# Substitutions in a nanobody against a HicA family toxin

The starting design was a 113-residue nanobody with no reliably modelled position on its target, a type II toxin-antitoxin system HicA family toxin from Brachyspira intermedia. All structures and binding effects described here were computed, not measured.

Target sequence (possibly a single domain): MSKLILKDAKTIEKLLLLLELVQQRQKGSHAFYKHEDGRCTVITFHSSKVISRPLIRKILNEINLYVEEYNNLIEKL

Starting nanobody: QVQLQESGGGLVQPGGSLRLSCAASGTIRRLGYMGWYRQAPGKERELVASILVFDDIDYAESVEGRFTISRDNVKNTLYLQMNSLKPEDTAMYYCRDITRNSWGQGTQVTVSS

Predicted structure:
Amino acid sequence: MSKLILKDAKTIEKLLLLLELVQQRQKGSHAFYKHEDGRCTVITFHSSKVISRPLIRKILNEINLYVEEYNNLIEKL
Amino acid sequence: QVQLQESGGGLVQPGGSLRLSCAASGTIRRLGYMGWYRQAPGKERELVASILVFDDIDYAESVEGRFTISRDNVKNTLYLQMNSLKPEDTAMYYCRDITRNSWGQGTQVTVSS
């Protein structure tokens, strides 16, 4: 099982956009993303800090992305 | 929505070759981030090969050098060329559109002497 690569919020946003999730709204530091098939998730923007492993895992579960798919894709963003 | 249909599986002897196809249909302009997965009896489904929208390709170590993923964006078809097949490659092979979270129903590949 591959180790989850940690990235900041801006990089995770690029991932969501590449997977065709679109920003629906933003409330403060919280940006909401939705795919036309109904999948949705939230990114919280706090400076350049990397998003914690549990939060990235939560995002992956919400968008039905496997860790290996994420790791392969995120290294190219 | 995208529907995926795999074909090309079958029974082959060790060292043989098979070419799998995955035809995408439905409301689709082009293939997204695509992958081939496999699941052997009693094992978890695993990623075999993936191809990005910009044609960056990743392979599982167990198949690198033997399998080749490719796609035809005119026919919206994903391919997996499987050479030098081993009994360990025996599995149900699935096509996945990762961008659209779509799965095919699978095609069986059996490698036995």
């Amino acid at each position: 099982m591959s180790k989850l690569i940690l990235k900041d919020a801006k990089t995770i946003e690029k991932l969501l956009l590449l997977l065709e999730l679109v920003q629906q709204r933003q409330k403060g530091s919280h940006a909401f993303y939705k795919h036309e098939d109904g999948r949705c998730t939230v990114i919280t923007f706090h400076s350049s800090k990397v998003i914690s492993r549990p939060l990235i895992r939560k995002i992956l579960n919400e968008i039905n992305l496997y860790v290996e798919e994420y790791n392969n894709l995120i290294e190219k963003l | 929505q995208v529907q995926l249909q795999e074909s090309g599986g079958g029974l082959v002897q060790p060292g043989g070759s098979l070419r799998l196809s995955c035809a995408a249909s439905g409301t689709i302009r082009r293939l997204g981030y695509m992958g081939w997965y496999r699941q052997a009896p009693g094992k978890e489904r695993e990623l075999v090969a993936s191809i990005l929208v910009f044609d960056d390709i990743d392979y599982a170590e167990s198949v690198e050098g033997r399998f080749t993923i490719s796609r035809d964006n005119v026919k919206n078809t994903l391919y997996l060329q499987m050479n030098s097949l081993k009994p360990e490659d025996t599995a149900m092979y699935y096509c996945r559109d990762i961008t659209r979270n779509s799965w095919g129903q699978g095609t069986q590949v059996t490698v036995s002497s």

Residues are numbered sequentially along each chain, not by an antibody scheme. Each variant was built on, and compared with, the current lead, initially the starting design.

## 1. L52M/R96N/T99I

In our computational screen, L52M/R96N/T99I was predicted to weaken binding. The substitutions put a flexible methionine in CDR2 and removed a positive charge and a hydroxyl from CDR3. Neither design settled convincingly on the toxin, so contacts could not explain the decline, and the starting design stayed.

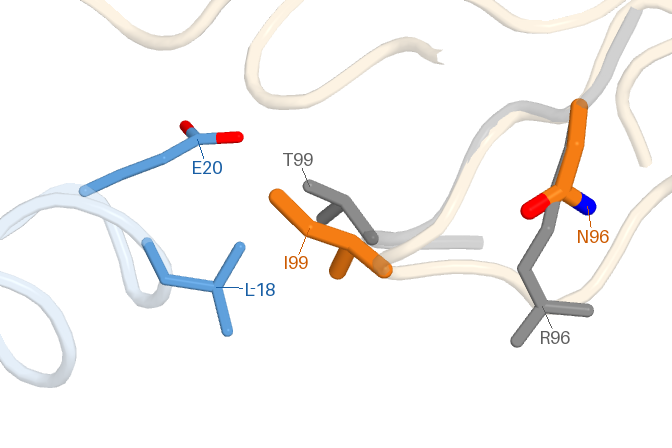
The nanobody's T99I and R96N with target Leu18 and Glu20, the old binder laid onto the new pose (old side chains gray, new ones orange, target residues blue). Dashes in these pictures mark polar contacts in a single prediction; some don't hold up in repeat predictions, and the text doesn't count them.

## 2. F54G

The way I see it, F54G was a large gain for predicted binding. The nanobody now had a credible pose, although its new Gly54 in CDR2 made no lasting contact with the toxin. The benefit was presumably indirect: the phenyl ring may have obstructed docking, or glycine may have let the loop turn more comfortably. This variant became the current lead.

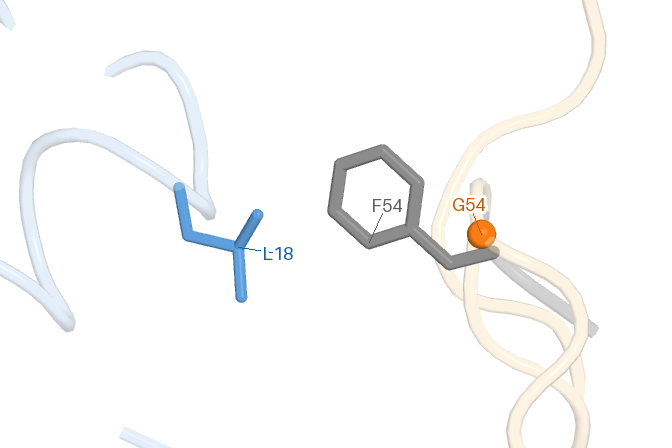
F54G in the nanobody, shown with target Leu18.

## 3. D56S

Next came D56S, and the predicted outcome was an improvement. This CDR2 position lay against the target's helical Lys76 both before and after, so the contacts offered no clear explanation. The aspartate had formed no salt bridge there, and a small neutral serine may simply have been cheaper to bury. D56S was carried forward alongside F54G.

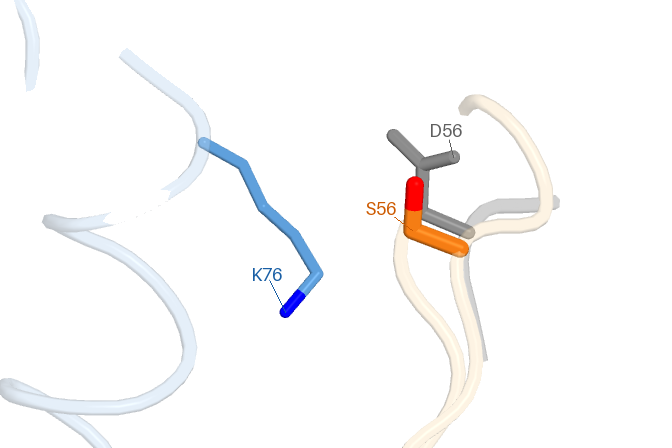
D56S in the nanobody, shown with target Lys76.

## 4. G32K/D58S/T99V

For G32K/D58S/T99V, the computed verdict was detrimental. In CDR1, Lys32 made a salt bridge to target Glu20, where glycine had held no contact. In CDR2, Ser58 gave up the aspartate's salt bridge to target Lys76 and only grazed Asn72. In CDR3, Val99 kept the threonine's packing on target Leu19 and Glu20.

Elsewhere, the nanobody's Arg100 lost its own bridge to Glu20, and its Tyr33 left target Glu69 for Leu18. The new ion pair thus came at the expense of others, though no single substitution could be blamed. The current lead stood.

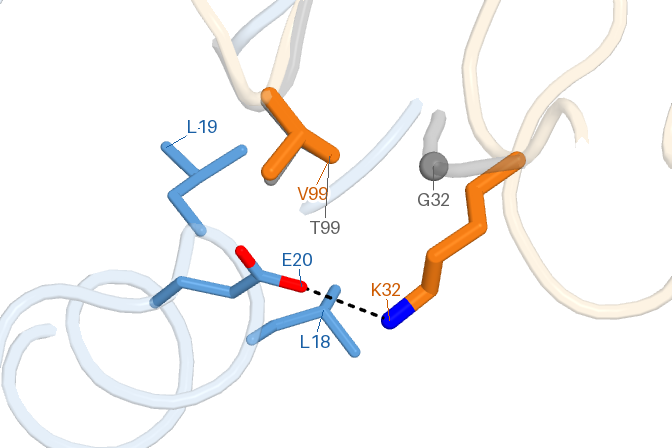
T99V and G32K in the nanobody, shown with target Leu18, Leu19 and Glu20.

## 5. L52F/R100F/N101Y

The screen predicted that L52F/R100F/N101Y would weaken binding sharply. All three aromatics found partners: Phe52 touched target Asn72 as well as Leu73, Phe100 lay against His35, and Tyr101 added a backbone hydrogen bond to Asp37.

However, Arg100's salt bridge to target Glu20 was gone, with the nanobody's Arg29 taking over that partner. Its Tyr33 also came off target Glu69, and its Arg96 off Tyr66. I suspect the added bulk disturbed the fit. None of these substitutions was kept.

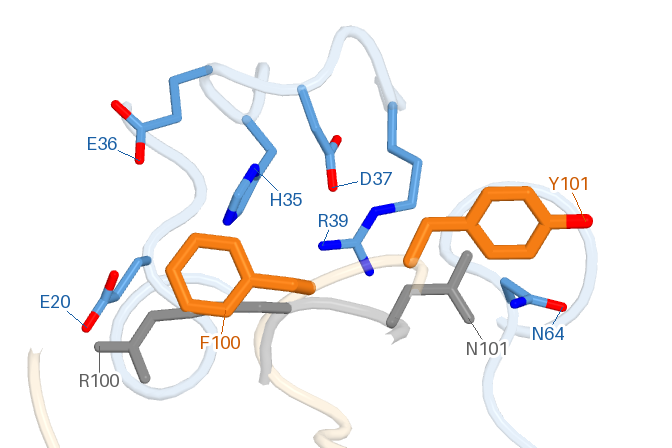
R100F and N101Y in the nanobody, shown with target Glu20, His35, Glu36, Asp37, Arg39 and Asn64.

## 6. Y33V/R96K/T99S

To my eye, Y33V/R96K/T99S was a heavy loss for predicted binding. The nanobody's Tyr33 had reached target Leu19, Glu69 and Leu73 and hydrogen-bonded to the Glu69 backbone, whereas valine touched only Leu18. Lys96 kept the arginine's salt bridge to Glu69 but lost its other contacts, while Ser99 largely held its place.

The nanobody's Tyr37, Ile98 and Asn101 also lost packing, suggesting a general loosening that could not be assigned to one substitution. The current lead was retained.

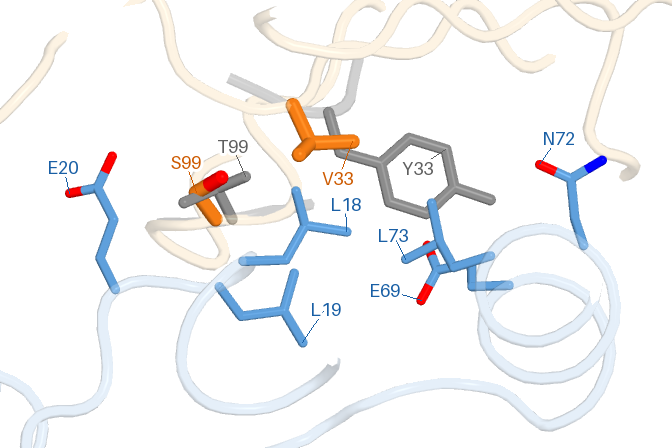
T99S and Y33V in the nanobody, shown with target Leu18, Leu19, Glu20, Glu69, Asn72 and Leu73.

## 7. S50A/R96I/T99D

The nanobody then received S50A/R96I/T99D, and predicted binding declined steeply. The variant could no longer be placed reliably and was dropped. Ser50 in CDR2 had only brushed target Asn72, so the CDR3 substitutions were likelier causes, though neither was isolated. Isoleucine could not replace Arg96's salt bridge to target Glu69, and Asp99 would have brought a negative charge up against target Glu20.

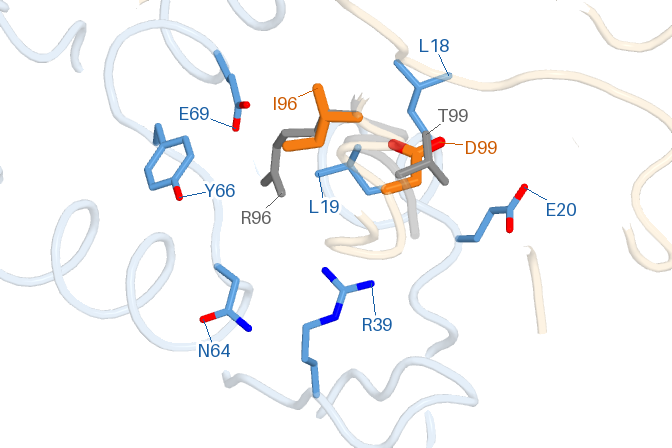
The nanobody's T99D and R96I, laid onto the earlier design's pose, with target Leu18, Leu19, Glu20, Arg39, Asn64, Tyr66 and Glu69.

## 8. I98D

The computed verdict on I98D was strongly detrimental. The nanobody's Ile98, in CDR3, had packed against target Glu69, and with aspartate there the pose became uncertain. Swapping a hydrophobic side chain for a carboxylate beside a glutamate probably cost packing and added repulsion. Isoleucine stayed.

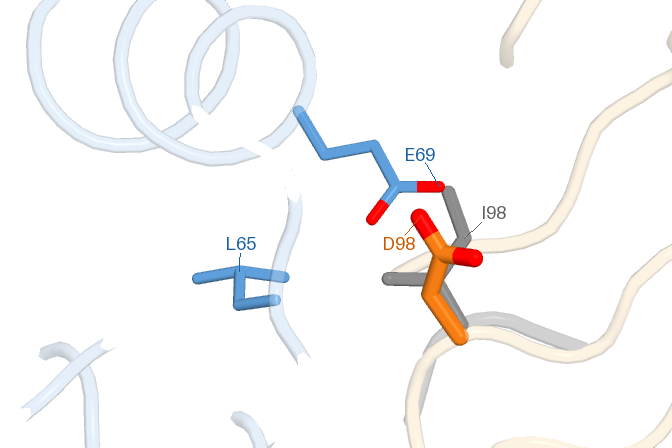
The nanobody's I98D, laid onto the earlier design's pose, with target Leu65 and Glu69.

## 9. G32K

In the screen, G32K alone was predicted to weaken binding. The lysine packed against target Glu20 and formed a salt bridge with it, and the nanobody's Ser56 gained a hydrogen bond to target Lys76. Yet its Tyr33 lost packing on target Glu69, and its Arg96 on Tyr66. In this background, an exposed ion pair apparently did not repay the disturbance nearby, and the current lead held.

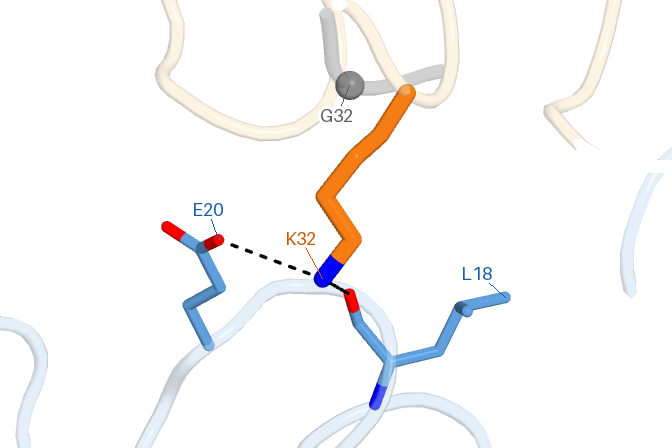
G32K in the nanobody, shown with target Leu18 and Glu20.

## 10. T99A

As I read it, T99A was a large loss for predicted binding. The nanobody's Thr99 had rested on target Leu19 and Glu20 and made a backbone hydrogen bond to Arg39, on a strand. With alanine, no dependable pose remained. Since alanine still has the same backbone groups, the threonine side chain was probably what held this part of CDR3 in place. It was retained.

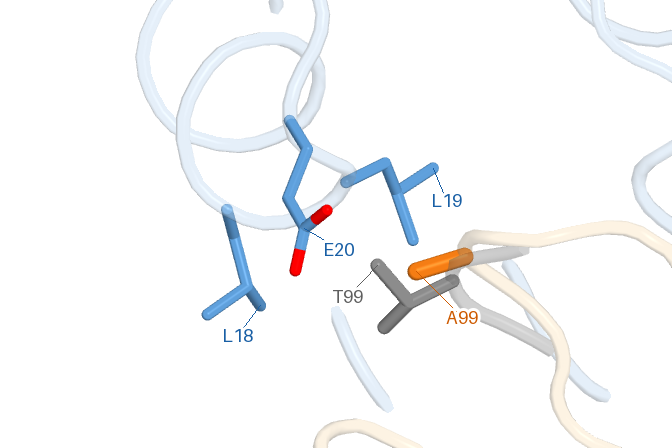
T99A in the nanobody, shown with target Leu18, Leu19 and Glu20.

## 11. I98Y

Another substitution, I98Y, brought a steep decline in predicted binding. The isoleucine's contact with target Glu69 again gave way to an unresolved pose. Tyrosine is neutral, so charge could not account for both results at this position. The site more likely needed a compact hydrophobic shape, and Ile98 stayed.

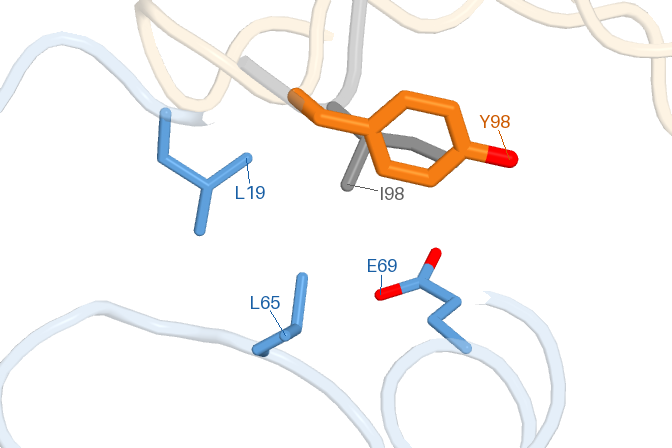
I98Y in the nanobody, shown with target Leu19, Leu65 and Glu69.

## 12. T99S

T99S alone was judged strongly detrimental to predicted binding. Serine preserved the backbone hydrogen bond to target Arg39 but lost the packing on Leu19 and Glu20. That packing had survived in variant 6, so serine seemed able to make it only unreliably. A hydroxyl without threonine's methyl group was apparently insufficient, and the variant was set aside.

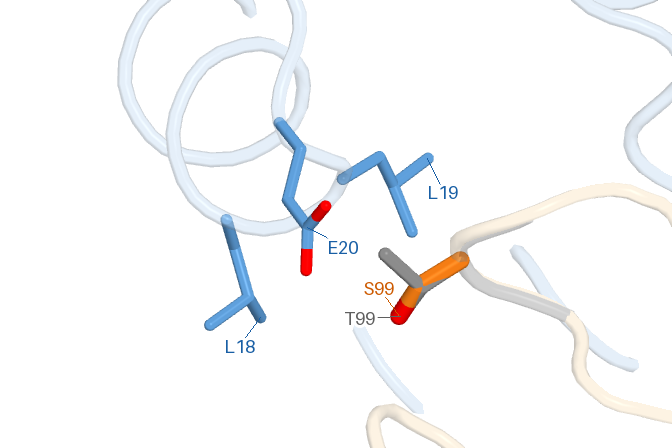
T99S in the nanobody, shown with target Leu18, Leu19 and Glu20.

## 13. R96K

Our screen predicted that R96K alone would weaken binding. Lysine maintained the salt bridge to target Glu69 but lost the arginine's packing on Tyr66 and Glu69 and its hydrogen bond to the Asn64 backbone. The nanobody's Asn101 also slipped off Asn64. Arginine's flat guanidinium can donate hydrogen bonds in several directions, which probably let it tie the target's loop and helix together. Arg96 was kept.

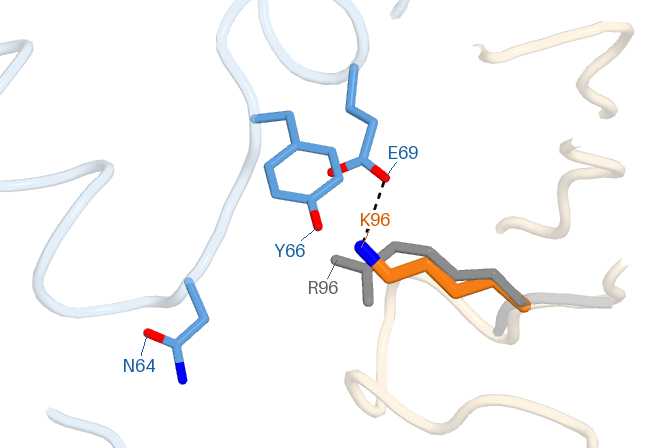
R96K in the nanobody, shown with target Asn64, Tyr66 and Glu69.

## 14. G32K/V53P/D58S

In my reading, G32K/V53P/D58S was a gain for predicted binding. Lys32 packed and formed a salt bridge with target Glu20, and now also hydrogen-bonded to the Leu18 backbone. Pro53 in CDR2 settled on target Leu73, where valine had made no persistent contact. Ser58 again surrendered the bridge to target Lys76. Elsewhere, the nanobody's Leu52 gained target Asn72 and its Asn101 gained Arg39, while its Ser56 left Lys76.

G32K had been unfavorable alone, as had G32K/D58S with T99V. Proline may have shaped CDR2 so that the lysine fitted without displacing Tyr33, but V53P was never tested separately. All three substitutions entered the current lead.

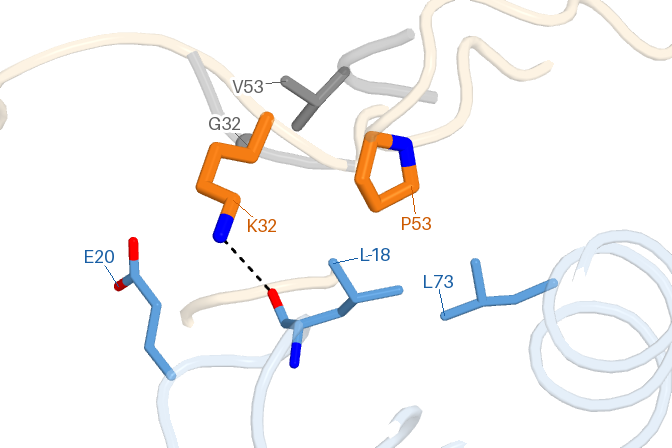
G32K and V53P in the nanobody, shown with target Leu18, Glu20 and Leu73.

## 15. L52T

The nanobody next took L52T, and predicted binding was essentially unchanged. Leu52 had lain against target Asn72 and Lys76, whereas threonine touched Leu73. The nanobody's Pro53 lost Leu73, and its Ser56 regained Lys76. CDR2 seemed to redistribute its contacts along the same helix at little cost. With no clear advantage to threonine, leucine stayed.

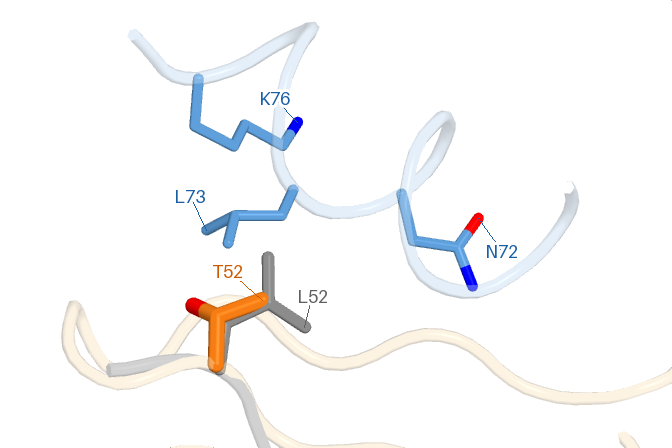
L52T in the nanobody, shown with target Asn72, Leu73 and Lys76.

## 16. T99V

For T99V, the computed verdict was strongly detrimental. Valine, nearly threonine's shape, kept the packing on target Leu19 and Glu20 and the backbone bond to Arg39, and added one to His35. However, the nanobody's Lys32 lost its bonds to target Leu18 and Glu20, and its Tyr33 lost its hydrogen bond to the Glu69 backbone. Some new contacts elsewhere did not compensate.

Together with the serine and alanine results, this suggested that position 99 needed both methyl and hydroxyl, although the hydroxyl had no evident partner on the target. Threonine was retained.

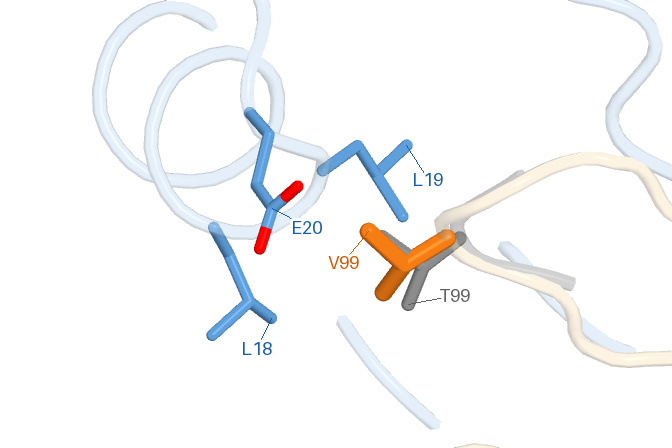
T99V in the nanobody, shown with target Leu18, Leu19 and Glu20.

## The final design

The best design was variant 14, carrying G32K/V53P/F54G/D56S/D58S. It had a confidently modelled interface and was predicted to bind far better than the start.

Final nanobody: QVQLQESGGGLVQPGGSLRLSCAASGTIRRLKYMGWYRQAPGKERELVASILPGDSISYAESVEGRFTISRDNVKNTLYLQMNSLKPEDTAMYYCRDITRNSWGQGTQVTVSS

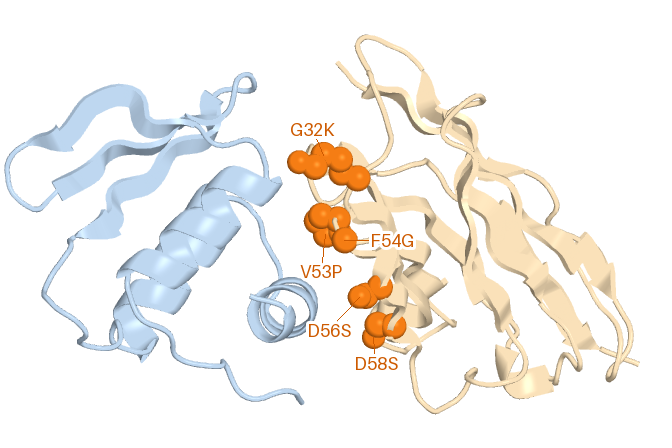
The final complex, with the target pale blue, the nanobody pale orange and side chains that differ from the start as orange spheres.

## What the target wants

The predictions favored a binder gathered around target Glu69. Nanobody Arg96 formed a salt bridge with it while reaching Asn64 and Tyr66, Ile98 supplied compact hydrophobic packing, and Tyr33 hydrogen-bonded to its backbone while covering Leu73. The framework contributed too, although these positions were never varied: Tyr37 hydrogen-bonded to Glu69, Tyr37 and Trp103 lay on target Tyr66, and Leu47 on Glu68.

At target Leu19 and Glu20, the models favored threonine at binder position 99, with its backbone bonded to target Arg39 and the neighboring Asn101 engaging Arg39 and Asn64. Binder Arg100 and Lys32 offered Glu20 positive charge, but the lysine was part of a gain only alongside V53P/D58S. In CDR2, the predictions preferred glycine at 54 and serine at 56, with Pro53 against target Leu73 and either leucine or threonine at 52.

They argued against acid or aromatic bulk at binder position 98, lysine in place of Arg96, and even close relatives of Thr99. Added contacts were repeatedly outweighed when they came with a looser hold by the binder's Tyr33 or Arg96 on the target's Glu69 region.